Scientist: What surface does the binder cover on this target, a putative pre-16S rRNA nuclease from an Aerophobetes bacterium?

Colleague: A mostly helical face, where nonpolar side chains lie among charged ones, along with the adjoining loops. Every structure and binding effect we discuss is computed, not measured.

Scientist: The target sequence is MTILCLDVGDKRIGVAVSDPSESIAQGIEQISRDKHPDKGIGRIKELIHTYKTGKLVVGQPLGLRGEKGTQAQKVEKFVNYLRSQINIPIILIDETLSTAAAEKILREAKLTLSKRKKVKDKLAAAIILEDYLEWQRSEIRNSAGKLDSP

The starting design, a 94-residue minibinder, is SRRMRIFREIMDQKTAAKTARYITREHGGDAEAERAFQAWRREYLAFMRADVEGAPPEEFERAARRASVRFDEFLEAFRRWLRRIHAREARRRQ

Predicted complex (target, then binder):
Amino acid sequence: MTILCLDVGDKRIGVAVSDPSESIAQGIEQISRDKHPDKGIGRIKELIHTYKTGKLVVGQPLGLRGEKGTQAQKVEKFVNYLRSQINIPIILIDETLSTAAAEKILREAKLTLSKRKKVKDKLAAAIILEDYLEWQRSEIRNSAGKLDSP
Amino acid sequence: SRRMRIFREIMDQKTAAKTARYITREHGGDAEAERAFQAWRREYLAFMRADVEGAPPEEFERAARRASVRFDEFLEAFRRWLRRIHAREARRRQ
Repeated sequence: MTILCLDVGDKRIGVAVSDPSESIAQGIEQISRDKHPDKGIGRIKELIHTYKTGKLVVGQPLGLRGEKGTQAQKVEKFVNYLRSQINIPIILIDETLSTAAAEKILREAKLTLSKRKKVKDKLAAAIILEDYLEWQRSEIRNSAGKLDSP
Repeated sequence: SRRMRIFREIMDQKTAAKTARYITREHGGDAEAERAFQAWRREYLAFMRADVEGAPPEEFERAARRASVRFDEFLEAFRRWLRRIHAREARRRQ
């Protein structure tokens, strides 16, 4: 079974998936939410089925030292609703990603505008899933990085 | 605060390092860059342990410095890889 990972934004949800051995994280798509929070749920259910996903990982952009900002609260609300809609475990992971730091690297790589956008759209979900896979295999999970999840 | 500034800096480095590694993997990978990335990741995880366990300021700052040194080394390896890739593209277009 695979692990699916979501990077939940206001307008779009980035998606990454693990291989069945949970070794590699790969960004696969970006879901358009358009104007309704519910416009991601159906596609997420399809992807869970297609990839035979046994666990969902969601990045929560906490502030420094675990403070919940407006975005983190929106993600938590979305996840709480999603829990009512699916029956696989959902794990929230504290993920602080600097858009400025990512953009600096993308610009330095001298990628075309089109290639930068393609990488950028999938990047966050892939990094979050890789962090989770790394955390799952390390001693850190025993004393660190846990988000309370049912 | 100083602890918060250092934590923010390390998180910026993490984002940058993982972005750079993602790019290398999408373009065939590189053994030198991957070795440097893993060296950085080891120190980054040690830093995260120090932070979560509430390490004293001296230990926290030392872990941050070690991670930053490896990050700089990784970024240098990534830039060397970029130069090789761009040189190959230039030759293919001749």

How do they fit together?

Colleague: The binder's first helix runs from target L64, past S98 and I105, to L123 and I127. Its second helix reaches target E134 and I140, and its third lies along I105 to K110. This design is our initial baseline, the best so far, on which each trial builds.

Scientist: What does the first trial, D12L+K18Y+R25Y+L45Y, do?

Colleague: The modelled interface deteriorates sharply. In the first helix, binder D12 loses its hydrogen bond to target S98. Y18 still rests on target I127 but lacks lysine's salt bridges to D131 and E134. Y25 finds no lasting partner, and Y45 moves from target I140 to E134. Removing a positive charge from an acidic patch is a plausible cause, though no replacement is isolated.

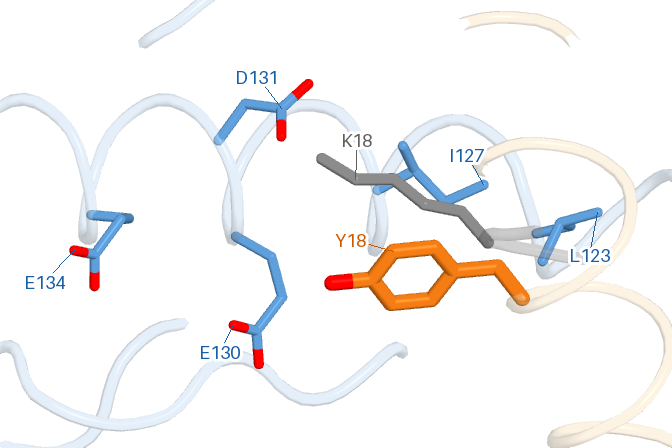
K18Y beside target I127, E130, D131 and E134, with the old side chain gray, the new one orange and target residues blue. Each close-up shows one of several predicted models, with close polar atoms joined by dashes; the text follows the consensus of the predictions, so the two can differ.

Scientist: And F7L+K14W+R41M+L82W?

Colleague: It is predicted to weaken binding greatly. Binder L7 keeps the contact with target L64. W14 spreads over target L97 and I127 but gives up salt bridges to E95 and D131, while M41 loses the bridge to E134. In the third helix, W82 reaches target L111 as binder H86 leaves K110. The added nonpolar contact apparently cannot offset the losses.

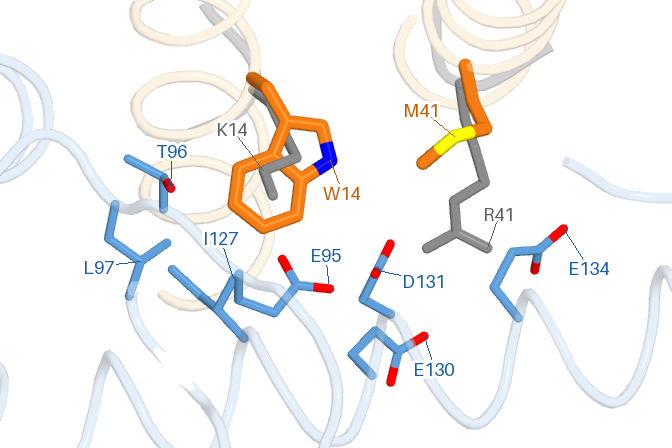
K14W and R41M with target E95, L97, I127, D131 and E134.

Scientist: How does R8E+D12E+R41Q+E53R fare?

Colleague: The predicted effect is about neutral. Binder E8 lies against target L64 as the arginine does, E12 loses the bond to S98, and position 53 stays clear of the target. In the second helix, Q41 replaces the salt bridge to target E134 with a hydrogen bond, so a neutral polar group may suffice there.

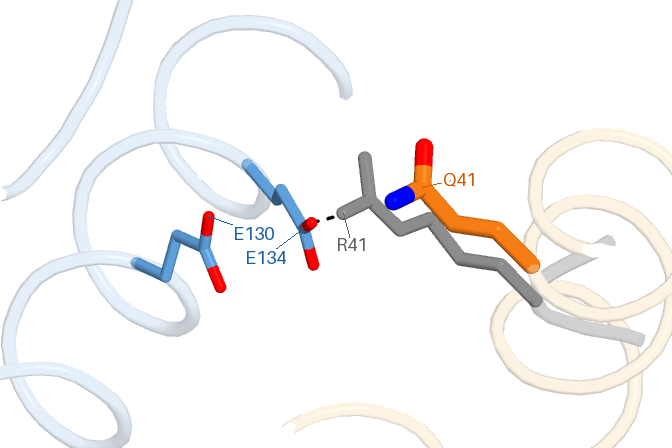
R41Q with target E130 and E134.

Scientist: What about M4Y+A16Y+L75F+F78M?

Colleague: That design is far less likely to bind, by the model, which cannot place it reliably. In the baseline, binder M4 touches target L64 and R65, while A16, F78 and, lightly, L75 gather around I105. Reshaping that cluster could spoil the fit, but that is only an inference.

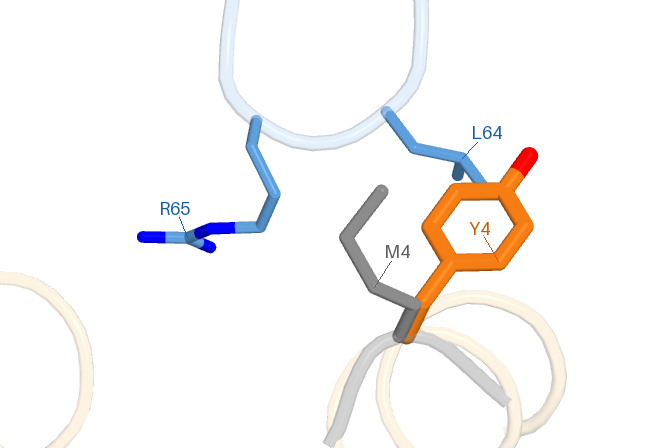
M4Y, overlaid on the earlier design's pose, with target L64 and R65.

Scientist: Take Q13L alone.

Colleague: The modelled interface is essentially no better or worse. Neither side chain at this first-helix position holds onto the target. The binder does shift: its K14 trades target D131 for the backbone of T96, and its R21 takes over from K18 at E134. Those exchanges may roughly cancel.

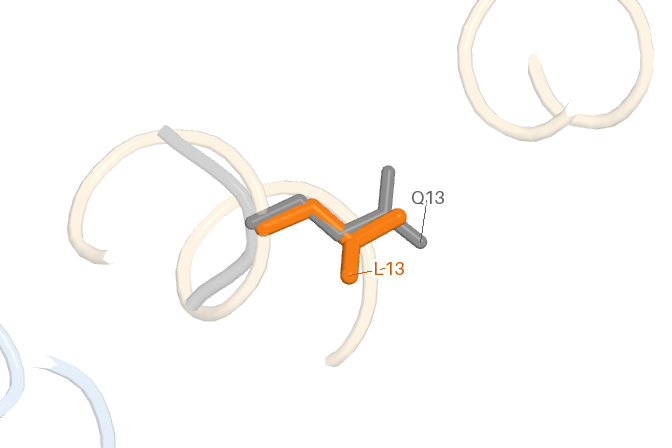
Q13L, with no target residue near enough to draw.

Scientist: What happens with I85F?

Colleague: The predicted effect is positive, and this becomes the baseline. Binder I85, in the third helix, has no stable target contact, whereas phenylalanine just reaches L111 and K115. Binder E89 also gains a salt bridge to K115. The ring probably helps seat this end of the helix against the leucine and the lysine's hydrocarbon stem.

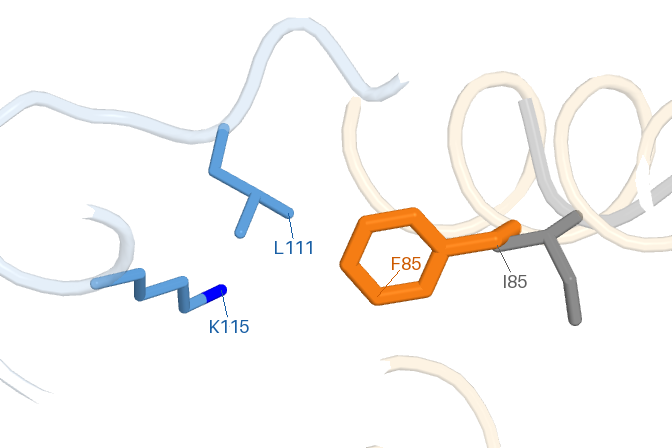
I85F with target L111 and K115.

Scientist: And L82F, one turn away?

Colleague: Binding is predicted to weaken drastically, with no dependable placement of the binder. Its L82 sits against target E108 and A109, and a rigid ring may be too bulky for that space. The earlier tryptophan fits this reading, although it comes with other replacements.

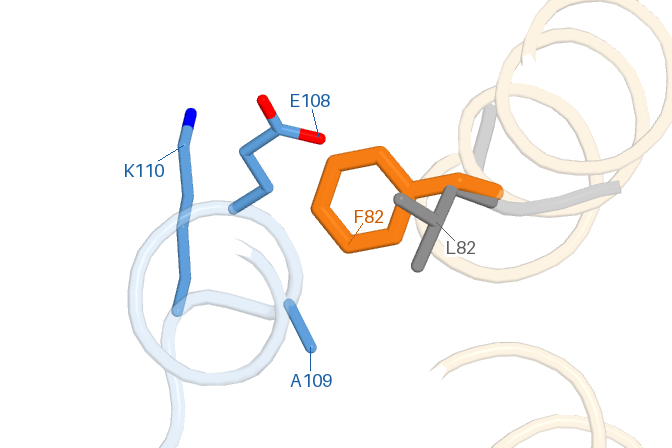
L82F with target E108, A109 and K110.

Scientist: What comes of I23K+M48A+F78L+R79Q?

Colleague: A strongly negative predicted effect, and the binder's position is again uncertain. In the baseline, binder I23 nestles against target L106 and L111, M48 meets I140, F78 covers I105, and R79 pairs with E108. The replacements put a charge on a nonpolar patch, shrink hydrophobic side chains and remove a salt bridge. Any of these could matter.

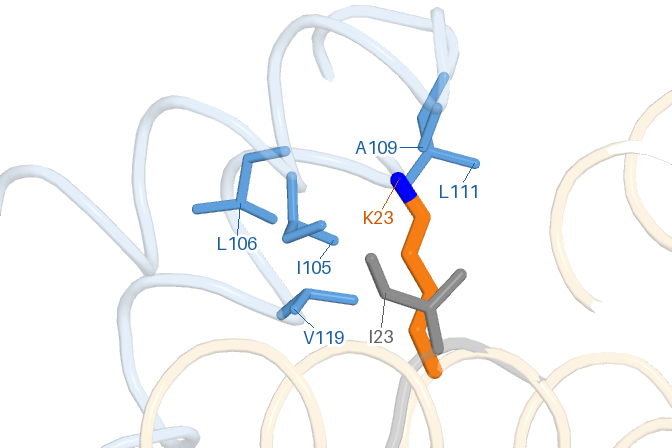
I23K, superimposed on the earlier design's pose, with target L106, A109 and L111.

Scientist: How about R21M+I23S+L82R+F85Y?

Colleague: The modelled interface deteriorates badly, leaving no trustworthy arrangement to inspect. Methionine cannot reproduce binder R21's salt bridge to target E130, and serine offers little to L106 and L111. Position 82 gains a long, charged side chain beside target A109, and ring 85 gains a hydroxyl. Their effects cannot be separated.

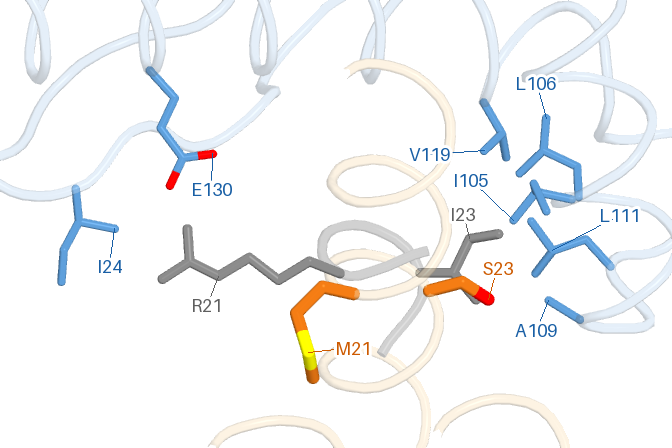
I23S and R21M with target L106, L111 and E130.

Scientist: What does E26L do by itself?

Colleague: It makes the design less likely to bind, by the model. Binder E26, in the first helix, hydrogen-bonds to target Q26, which leucine cannot do. The binder shifts, and its Y22 leaves target V119. The salt bridges rearrange much as with the harmless Q13L, so the lost hydrogen bond and packing seem likelier explanations.

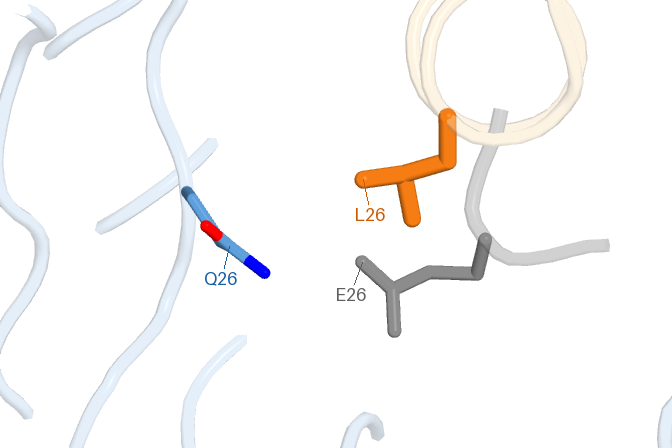
E26L with target Q26.

Scientist: And D12E on its own?

Colleague: The predicted effect is negative. Binder D12 hydrogen-bonds to target S98, but the longer glutamate only brushes S98 and A101. Despite new contacts with target T96 and L97, binder K14 loses D131, K18 loses E134, and T19 leaves L106. Since this replacement is also part of a neutral combination, its cost seems to depend on context.

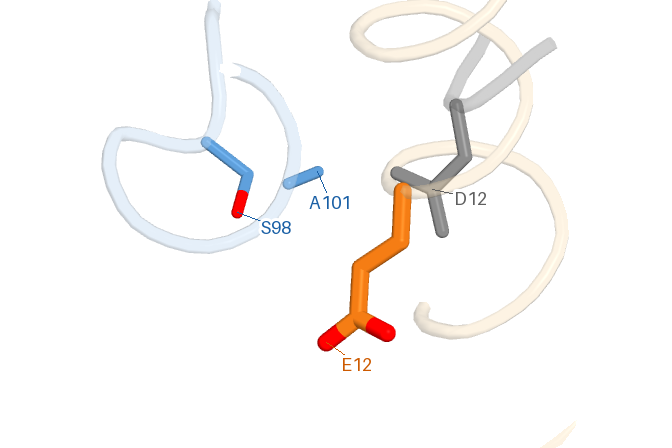
D12E with target S98 and A101.

Scientist: What is the outcome of T15N?

Colleague: It is predicted to weaken binding severely. Binder T15, midway along the first helix, hydrogen-bonds to the backbone of target S98 and fits against A101 and A102. Asparagine keeps neither role and merely grazes its neighbors. Threonine's hydroxyl and methyl appear well matched to a spot that is partly polar and partly nonpolar.

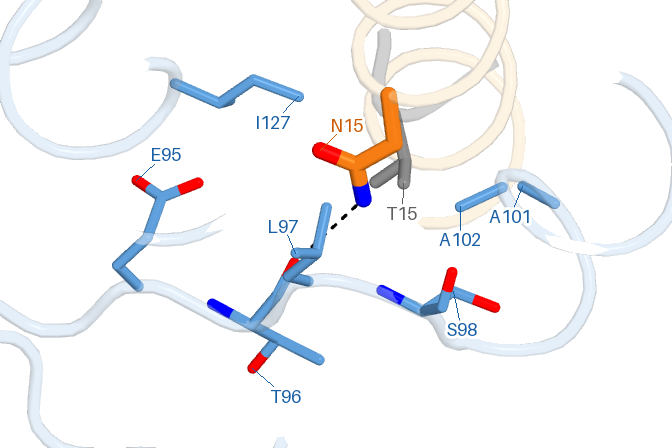
T15N with target T96, L97, S98, A101, A102 and I127.

Scientist: Now L75F, without its earlier companions?

Colleague: The modelled interface deteriorates markedly. In the third helix, F75 makes fuller contact with target I105 than leucine does, yet binder R79 stops packing against E108, and E89 loses its bridge to K115. The ring may nudge the helix out of place, gaining locally at a cost farther along.

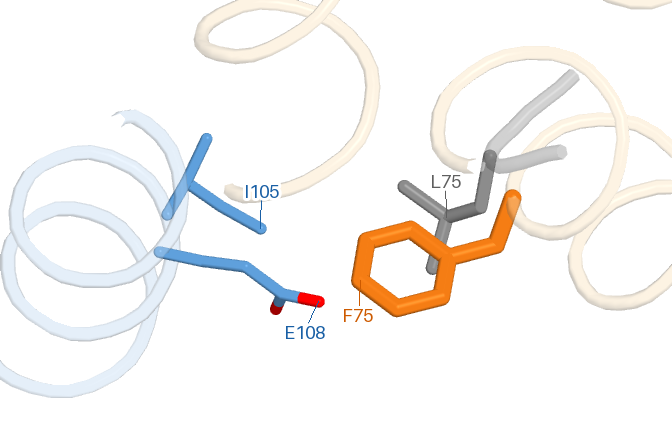
L75F with target I105 and E108.

Scientist: What about E26Y+L45K+M48L+H86V?

Colleague: By the model, this is much less likely to bind. Binder Y26 exchanges target Q26 for R116, and positions 45 and 48 both let go of I140. V86 touches target L111 but lacks histidine's hydrogen bond to the A109 backbone. The binder also shifts, so the damage may have several sources.

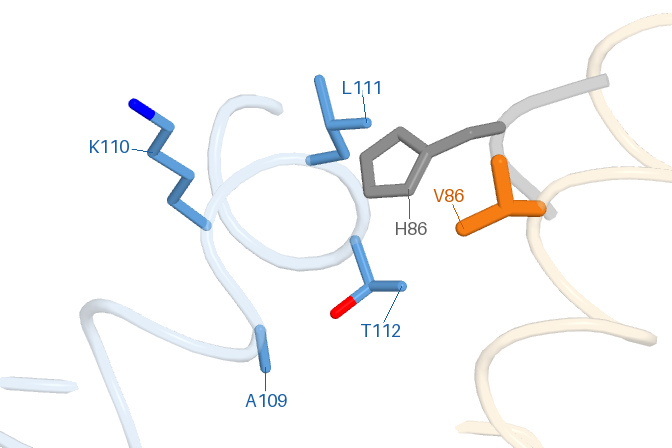
H86V with target A109, K110 and L111.

Scientist: And D12E+R25E+H27Y+V52A?

Colleague: That is predicted to strengthen binding, and the whole set enters the baseline. Binder E12 again loses the bond to target S98, E25 leaves I24, and A52 no longer skims I140. Y27, in the loop after the first helix, lies against target L111 and K115 as histidine does. Binder M11 and K14 gain target T96, and K18 gains E130, while K14 gives up E95. Tyrosine's larger ring might help, but these contacts do not clearly explain the gain, and D12E alone is unfavorable.

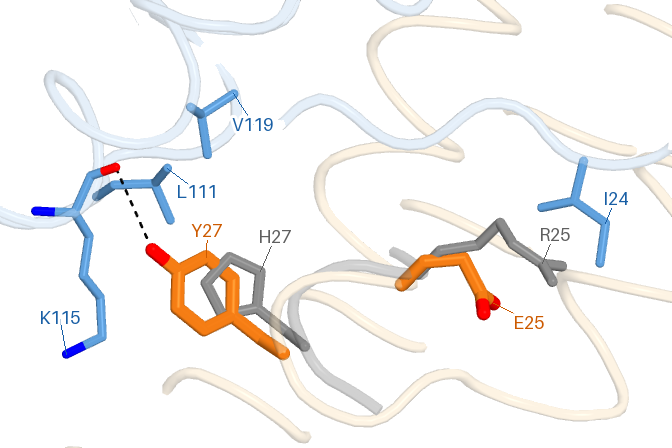
H27Y and R25E with target I24, L111, K115 and V119.

Scientist: How does E12N+Y44W+R49E+L75H compare?

Colleague: Its predicted effect is negative, so the baseline stays. Binder N12 restores a hydrogen bond to target S98, and H75 makes one to E108. W44 only skims target D131 and E134, and E49 loses a faint contact with S138 and I140. Binder K14 loses its bond to T96, and K18 leaves E130, which may outweigh the new hydrogen bonds.

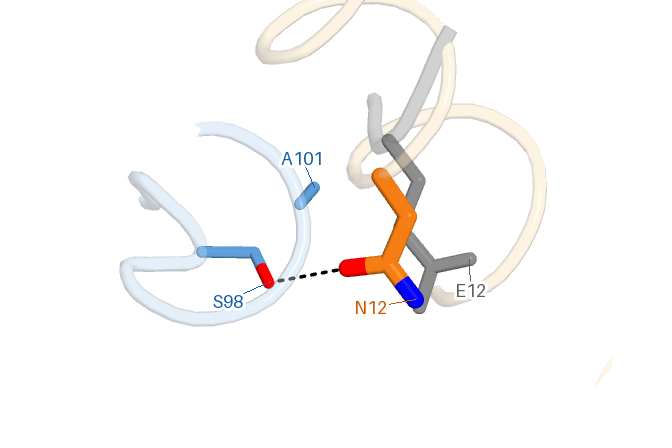
E12N with target S98 and A101.

Scientist: Which design is best overall?

Colleague: The one carrying D12E+R25E+H27Y+V52A+I85F. It is far more likely to bind than the start, by the model, and its interface is predicted with confidence.

Its sequence is SRRMRIFREIMEQKTAAKTARYITEEYGGDAEAERAFQAWRREYLAFMRADAEGAPPEEFERAARRASVRFDEFLEAFRRWLRRFHAREARRRQ

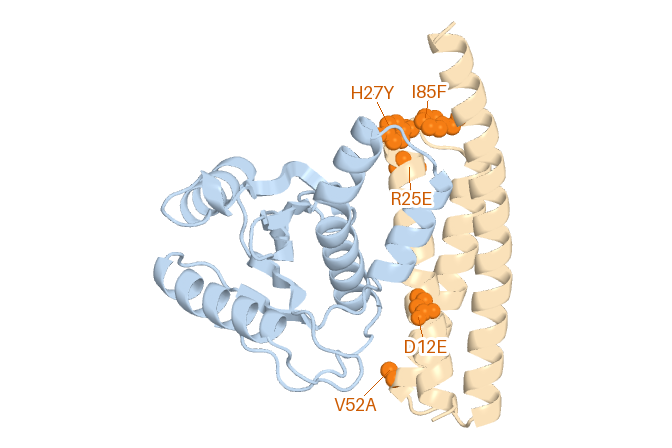
The final complex, with the target pale blue, the binder pale orange and side chains that differ from the start as orange spheres.

Scientist: So what does this target want from a binder?

Colleague: The predictions favor a nonpolar center with polar and charged partners around it. In the binder's first helix, they favor threonine at 15 for target S98, A101 and A102, and a hydrogen-bonding side chain such as glutamate at 26. The best design covers target I105, L111 and L123 with binder A16, T19, Y22, I23 and F78, and meets the acidic E130, D131 and E134 with K14, K18, R21 and R41. Those assignments rest on contacts and combined trials, so they are less certain.

In the binder's third helix, the predictions favor leucine at 75 and 82 and phenylalanine at 85, which joins Y27 at target L111 and K115. R79, H86 and E89 supply the polar links to target E108, A109 and K115. They disfavor rings at 75 and 82, asparagine at 15, leucine at 26, and combinations that strip positive charge from opposite the acidic patch in exchange for nonpolar bulk.